Target, a SPOR domain-containing protein from Bacteroidia: MQHLKKERQEKAKPEQKEKTYDTGEYTQPANYGDVSMRSEEVEVVRGAIDHKAKYFIILGSFSVEDNANKLVRRLAKQGFAPNILRSPSGMYRVSGYYFNDERAARMEVDAIRKKYPEYDDLWLLIKK

Starting minibinder: DNDDDDEEDEEELEARLENLEEALERLERGEEISLHLLVQKAGAIAELMREMGRSGVEEFERMVEELKELADAGEREKFIELAKEFIRRIRESQ

Predicted starting complex, target first:
């Protein structure tokens, strides 16, 4: 877990070099935690996803699909509902849950961070 | 690294069932848990069963759609009852 999370974080940094910080740049809603959000035109590669799904909680991103599959298996044992999305840059984004509502997604981000400290670097993908 | 091992799939299925069951118990105790999130847990279970090649998975896929309809309608008590039946029937099919 820690090895995969550490590798995931390093690969995700290029995706965040646009300075989308989770604090200081915008007015924070009162009951939301800080979370990075990015909009991407992604394609579902693994899993059945509701056509209304708009927000995805990303718990890892990998250049090699087999590594994404390994995180999927670990997340499943932890009780998540993992799926894999493919970004325009060819990354495999592993999501733990999806939502059609931003508030619901942010509430679950807070719950995940409290229960699983190892996922405190998660982020929200907005599906174009 | 035994992705072909049916024993790993059965372990995953049971872990997902236990996780859903625990969430339902917390919901029954009055904790705020999204019904739509529970639908996703149930959907992941049905998807795994299809990947495993289990017969009769269409029944459970239909139950997931019914759970979604109940969640959309906010029918909390009916949702919990159907979700428990979903878990029970899957365990009986094992």
């Amino acid at each position: 877990m820690q090895h995969l999370k550490k590798e995931r974080q390093e690969k995700a940094k290029p995706e965040q070099k646009e300075k989308t910080y989770d604090t200081g740049e915008y007015t924070q809603p009162a009951n939301y935690g800080d979370v990075s959000m990015r909009s991407e035109e992604v394609e579902v590669v693994r899993g059945a996803i509701d056509h209304k799904a708009k927000y995805f909680i990303i718990l890892g991103s990998f250049s090699v699909e087999d590594n994404a599959n390994k995180l999927v298996r670990r997340l499943a044992k932890q009780g998540f509902a993992p799926n894999i999305l493919r970004s325009p840059s060819g990354m495999y984004r592993v999501s733990g849950y999806y939502f059609n509502d931003e508030r619901a997604a942010r509430m679950e981000v807070d719950a995940i961070r409290k229960k699983y400290p190892e996922y405190d670097d998660l982020w929200l993908l907005i599906k174009k | 690294d035994n992705d072909d091992d049916d024993e790993e799939d059965e372990e995953e299925l049971e872990a997902r069932l236990e996780n859903l069951e625990e969430a339902l118990e917390r919901l029954e105790r009055g904790e705020e848990i999204s019904l739509h999130l529970l639908v996703q847990k149930a959907g992941a279970i049905a998807e795994l069963m299809r990947e495993m090649g289990r017969s009769g998975v269409e029944e459970f896929e239909r139950m997931v759609e019914e759970l979604k309809e109940l969640a959309d309608a906010g029918e909390r008590e009916k949702f919990i009852e159907l979700a428990k039946e979903f878990i029970r029937r899957i365990r009986e099919s094992q």

The binder's first helix lies against target Ala76 and Gly79. Its second meets target Tyr97, Tyr98 and Glu108, along with loop residues Gly47, Ala48, Gly79 and Ala81, and its third reaches target Asp50. All mutations are in the binder. Every structure and binding effect here is a computed prediction, not a measurement.

Q: Is the Lys68Arg variant predicted to bind worse than the starting design?

A: No, about equally. Either positive side chain forms a salt bridge from the third helix to target Asp50, so Lys68 stays.

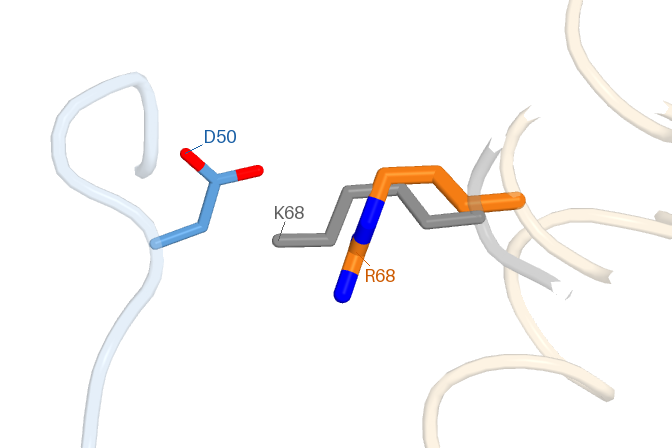
Lys68Arg beside target Asp50, with the old side chain gray, the new one orange and target residues blue. The close-ups each come from a single predicted structure, whose polar contacts are dashed; only those that persist from model to model count as bonds in the text.

Q: True or false: Leu37Trp is predicted to outperform the starting design.

A: False, it falls far short. Leu37, on the second helix, rests against target Tyr97 and Glu108. With tryptophan, no reliable binding arrangement emerges. The double ring may be too bulky here, but there is no trustworthy structure to confirm it.

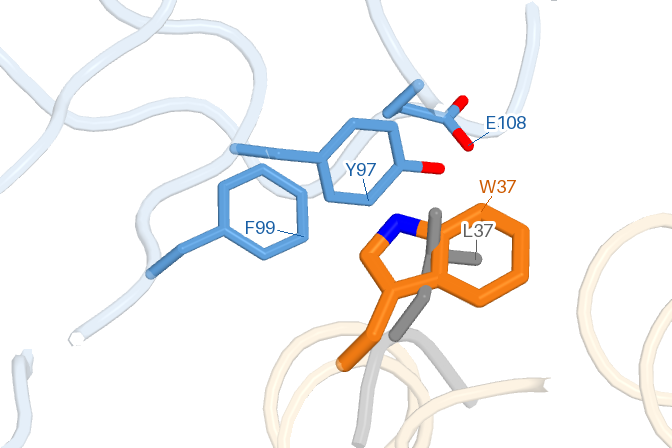
Leu37Trp with target Tyr97, Phe99 and Glu108.

Q: Would Asn19Lys/Glu32Lys change predicted binding?

A: Yes, it strengthens it, and this becomes the best design so far. Position 19 in the first helix touches target Gly79 before and after, while position 32, in a loop, makes no lasting contact either way. These contacts do not explain the gain, and neither mutation can be credited alone.

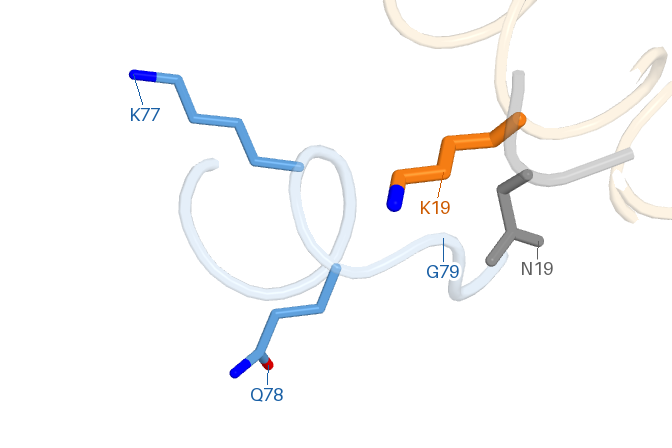
Asn19Lys with target Lys77, Gln78 and Gly79.

Q: Say whether Leu37His/Glu47Tyr/Lys68Ala raises predicted binding.

A: It doesn't; it lowers it. His37 lacks leucine's contact with target Phe99, and Ala68 cannot pair with target Asp50. Tyr47 lies against target Arg46 and Gly47, replacing glutamate's hydrogen bond to the Gly47 backbone. The binder shifts, and its Ala44 leaves target Ala81. The three effects cannot be separated here.

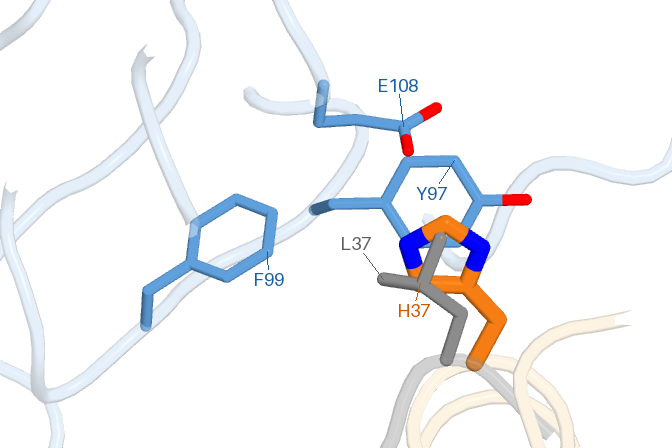
Leu37His with target Tyr97, Phe99 and Glu108.

Q: How does Glu47Tyr alone look for predicted binding?

A: Very promising: binding improves greatly, and Tyr47 is carried forward. This second-helix residue keeps the hydrogen bond to the backbone of target Gly47 and now covers target Arg46, Gly47 and Ala48. A broad ring probably suits the exposed backbone and small side chains there. Binder Glu8 and Asp9 also gain salt bridges to target Arg73.

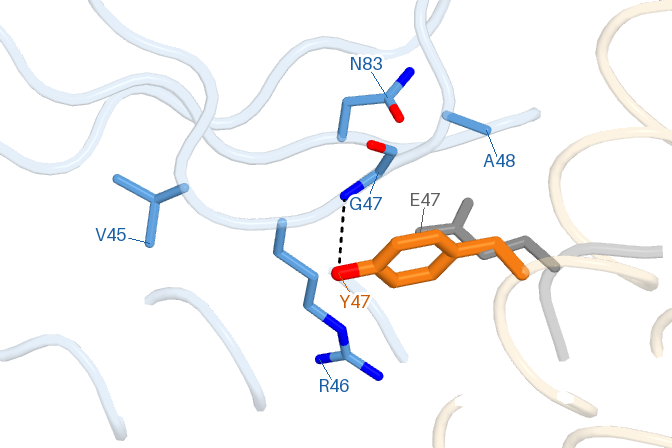
Glu47Tyr with target Val45, Arg46, Gly47, Ala48 and Asn83.

Q: Would swapping the best design so far for Tyr47Gln/Glu51Gln/Lys68Arg improve predicted binding?

A: No, it is a setback. Gln47 covers only target Gly47, neutral Gln51 gives up a salt bridge to target Arg46, and Arg68 only grazes target Asp50. Since Lys68Arg was harmless earlier, the lost ring and negative charge are the likelier causes.

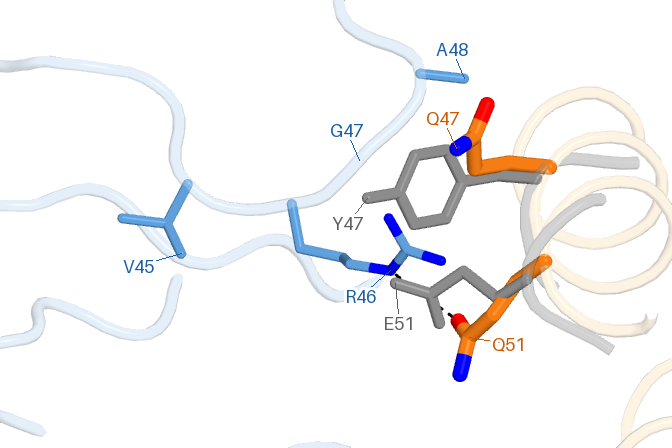
Tyr47Gln and Glu51Gln with target Val45, Arg46, Gly47 and Ala48.

Q: Is Glu12Val/Ala44Val expected to bind worse than the best design so far?

A: Yes, much worse. Glu12, on the first helix, pairs with target Arg73 and touches Ala76; valine meets target Lys77 instead. Val44, on the second helix, adds target Ala76 and Phe80 to its Ala81 contact. The binder shifts and its Glu8 also loses target Arg73, so the extra packing apparently cannot compensate.

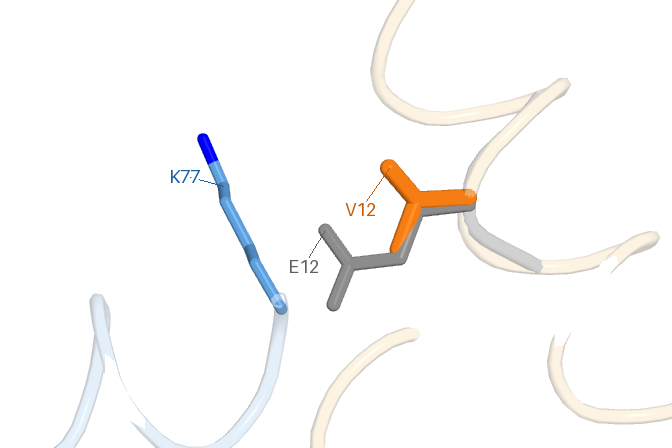
Glu12Val near target Lys77, with the old binder overlaid on the new pose.

Q: True or false: Arg26Tyr/Tyr47Trp is predicted to outperform the best design so far.

A: False, the two tie, and neither mutation is kept. Trp47 covers the same target Arg46, Gly47 and Ala48 without tyrosine's hydrogen bond, suggesting that ring coverage matters more. Tyr26 removes a positive charge near target Lys115 but makes no stable contact.

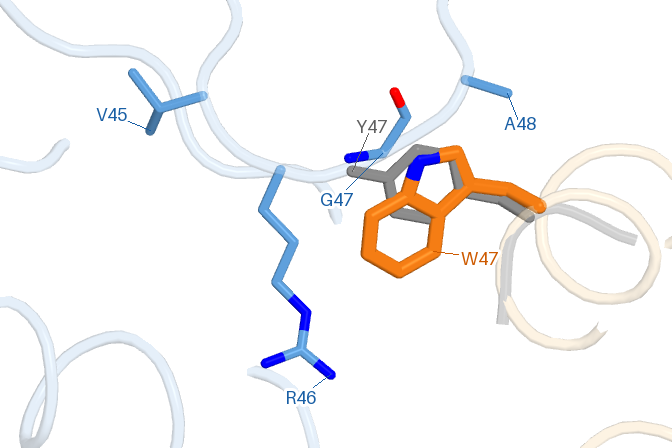
Tyr47Trp with target Val45, Arg46, Gly47 and Ala48.

Q: Would Leu37His alone change predicted binding?

A: Yes, it weakens it greatly. Histidine retains leucine's contacts with target Tyr97 and Phe99 and adds a hydrogen bond to target Glu108, but the binder sits in a different pose. In this design, nonpolar leucine may seat better against the two aromatic rings.

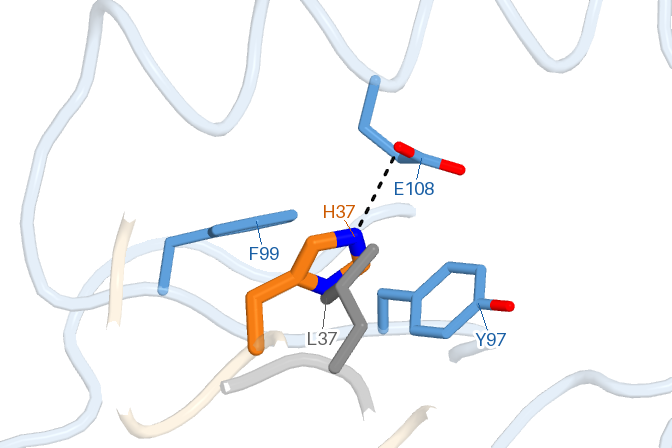
Leu37His with target Tyr97, Phe99 and Glu108.

Q: Say whether Asp9Val/Glu12Ala/Lys19Arg raises predicted binding.

A: It doesn't; it lowers it sharply. Two first-helix salt bridges to target Arg73 disappear with the acids. Arg19 trades contact with target Gln78 for a hydrogen bond to target Tyr116, and approaches the like-charged target Lys115. The binder shifts, and its Lys41 loses a hydrogen bond to target Gly79. Both lost attraction and new repulsion could contribute.

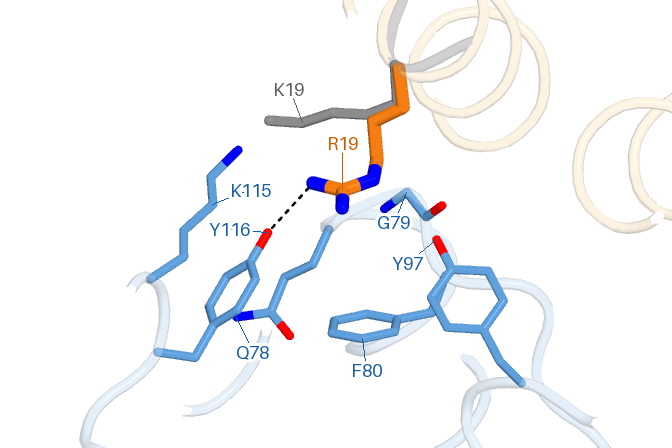
Lys19Arg with target Gln78, Gly79, Lys115 and Tyr116, the old binder overlaid on the new pose.

Q: How does Leu37His/Glu51Lys look for predicted binding?

A: Very poor; binding deteriorates greatly. His37 still touches target Tyr97 and Phe99, but Lys51 replaces a salt bridge to target Arg46 with a positive charge near both Arg46 and Arg73. Binder Tyr47 also loses some contact. Repulsion is plausible, though Leu37His already does large damage alone.

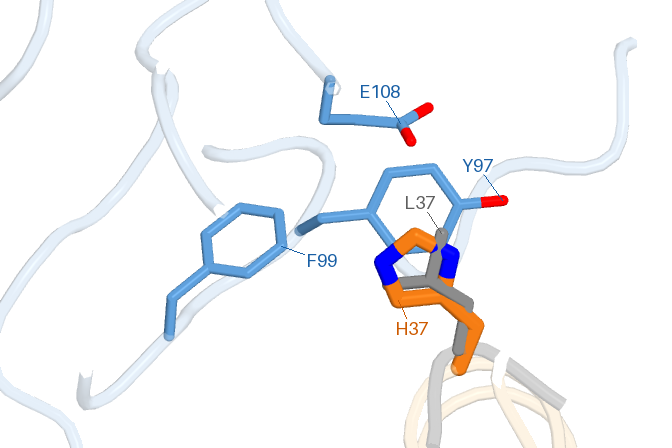
Leu37His with target Tyr97, Phe99 and Glu108.

Q: Would swapping the best design so far for Arg16Thr/Ala44Val/Glu69Lys improve predicted binding?

A: Yes, and all three mutations are carried forward. Arg16 lay on target Ala76 and Pro82, whereas the shorter Thr16 just brushes Ala76. Val44 keeps the contact with target Ala81, and position 69 remains out of steady contact. Binder Asp9 and Glu12 switch their salt bridges from target Arg73 to Arg46. The gain belongs to the combination, but it shows that valine can fit at 44.

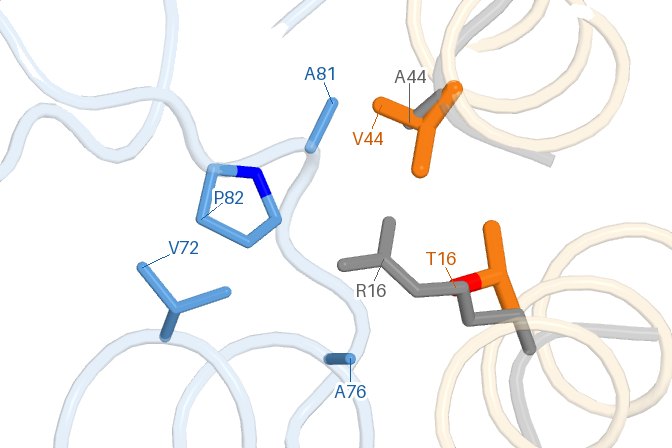
Arg16Thr and Ala44Val with target Val72, Ala76, Ala81 and Pro82.

Q: Is Asp9Asn/Leu37His expected to bind worse than the best design so far?

A: No, about equally, and neither mutation is kept. Asn9 still reaches target Arg46, through a hydrogen bond instead of a salt bridge. His37 touches target Tyr97 and Glu108 but loses Phe99. The cost of histidine seems to depend on the surrounding design, for reasons these contacts leave unclear.

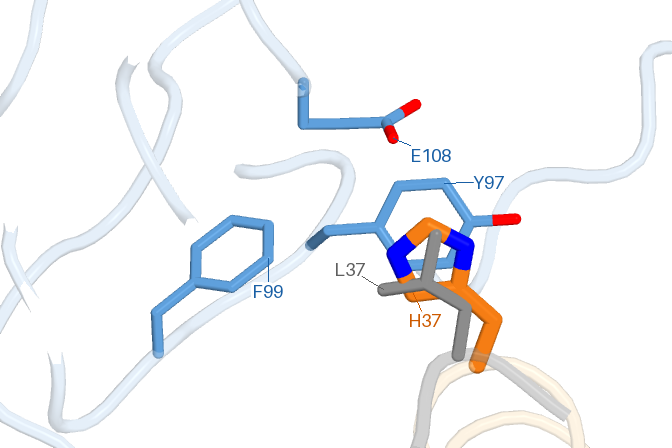
Leu37His with target Tyr97, Phe99 and Glu108.

Q: True or false: Glu12Lys is predicted to outperform the best design so far.

A: False, it underperforms by a wide margin. The salt bridge to target Arg46 vanishes, and lysine lies against target Ala76 and Lys77. As the binder shifts, its Asp9 loses target Arg46 and its Glu8 moves from target Arg73 to Lys77. A positive charge probably cannot settle near the two arginines.

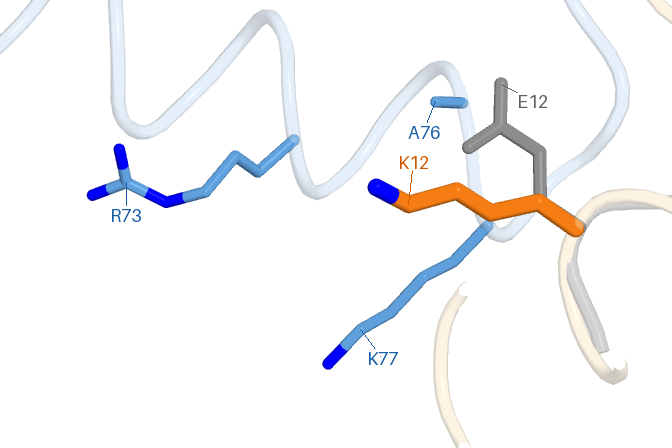
Glu12Lys with target Arg73, Ala76 and Lys77, the old binder overlaid on the new pose.

Q: Would Glu12Val/Lys41Met change predicted binding?

A: No, essentially not, so neither is adopted. Val12 exchanges the salt bridge to target Arg46 for packing against target Val72, Arg73 and Ala76. Met41, on the second helix, still touches target Gly79 but loses lysine's hydrogen bonds to that backbone and to target Tyr97. Nonpolar contact may offset the missing polar bonds.

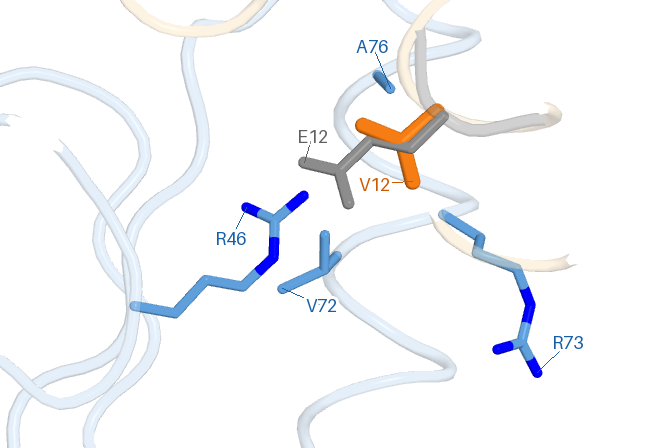
Glu12Val with target Arg46, Val72, Arg73 and Ala76, the old binder overlaid on the new pose.

Q: Say whether Tyr47Glu raises predicted binding.

A: It doesn't; it lowers it greatly. Glutamate hydrogen-bonds to the backbone of target Gly47 but gives up the ring's contact with target Arg46. Binder Asp9 and Glu12 lose their salt bridges to that arginine too, suggesting that the ring helps hold this arrangement together.

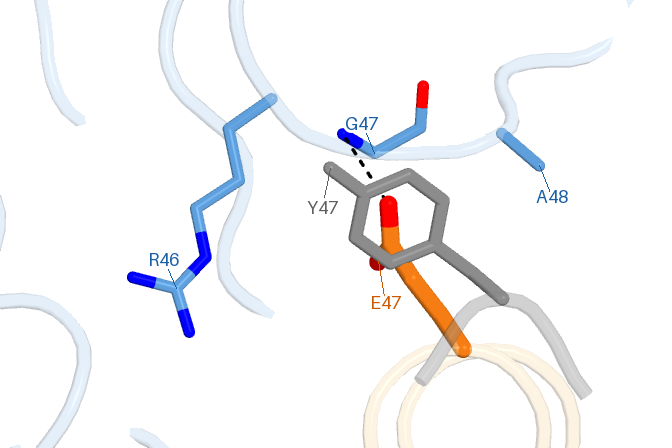
Tyr47Glu with target Arg46, Gly47 and Ala48.

Q: How does Lys19Pro/Val44Pro look for predicted binding?

A: Very poor; binding drops steeply. Pro19 hardly reaches target Gln78 and Gly79, where lysine packed, while Pro44 touches target Phe80 as well as Ala81. The binder shifts, losing salt bridges to target Arg46 and Arg73. Proline lacks the backbone hydrogen a helix needs, so either mutation could distort a contacting helix.

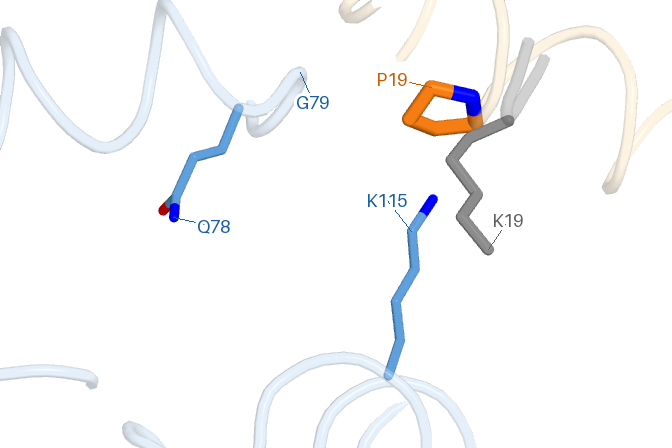
Lys19Pro with target Gln78, Gly79 and Lys115, the old binder overlaid on the new pose.

Q: Would swapping the best design so far for Asp6Arg/Glu12Val/Leu37His improve predicted binding?

A: No, it is a lateral change and is not kept. Position 6 makes no lasting contact either way. Val12 trades the salt bridge to target Arg46 for packing on target Val72 and Arg73, and His37 again loses target Phe99. This design appears to tolerate both losses.

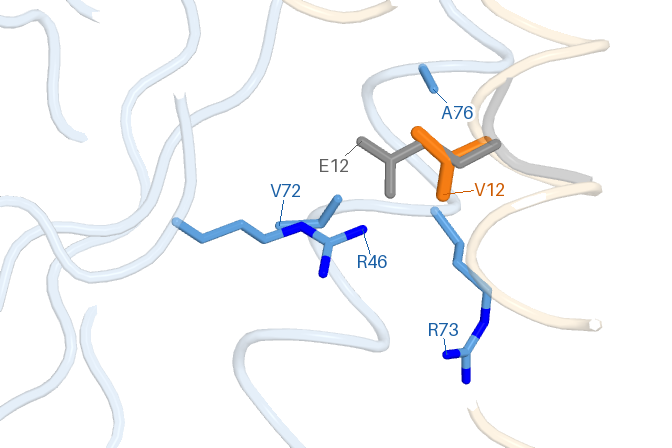
Glu12Val with target Arg46, Val72, Arg73 and Ala76, the old binder overlaid on the new pose.

The overall best design carries Arg16Thr/Asn19Lys/Glu32Lys/Ala44Val/Glu47Tyr/Glu69Lys. It is predicted to bind far better than the starting design, with a confidently modelled interface.

Final sequence: DNDDDDEEDEEELEATLEKLEEALERLERGEKISLHLLVQKAGVIAYLMREMGRSGVEEFERMVEELKKLADAGEREKFIELAKEFIRRIRESQ

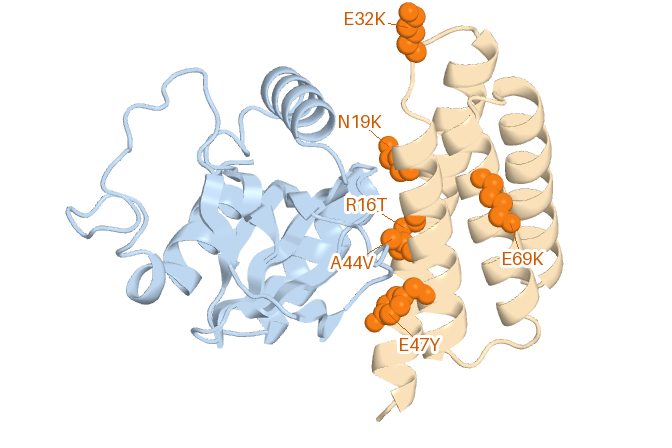
The final complex, with the target pale blue, the binder pale orange and the side chains that differ from the start as orange spheres.

The predictions most clearly favor an aromatic ring at binder position 47, lying over target Arg46 and Gly47. Tyrosine has the direct support, and tryptophan appears comparable. They also favor acids at binder positions 8, 9 and 12, facing target Arg46 and Arg73, although neutral residues at 9 or 12 are tolerated in some combinations.

Leucine is the dependable choice at binder position 37, against target Tyr97, Phe99 and Glu108. Binder position 44 suits a small nonpolar side chain over target Ala81, and position 68 takes lysine or arginine opposite target Asp50. Binder Lys19 and Lys41 meet the target's Gly79 loop and binder Gln40 bonds to the backbone of target Tyr98, though none is shown to be essential.

The predictions argue against glutamate at binder position 47, tryptophan at 37, lysine at 12 and probably at 51, and proline within the contacting helices. Histidine at 37 is a risk, costly in some designs and tolerated in others.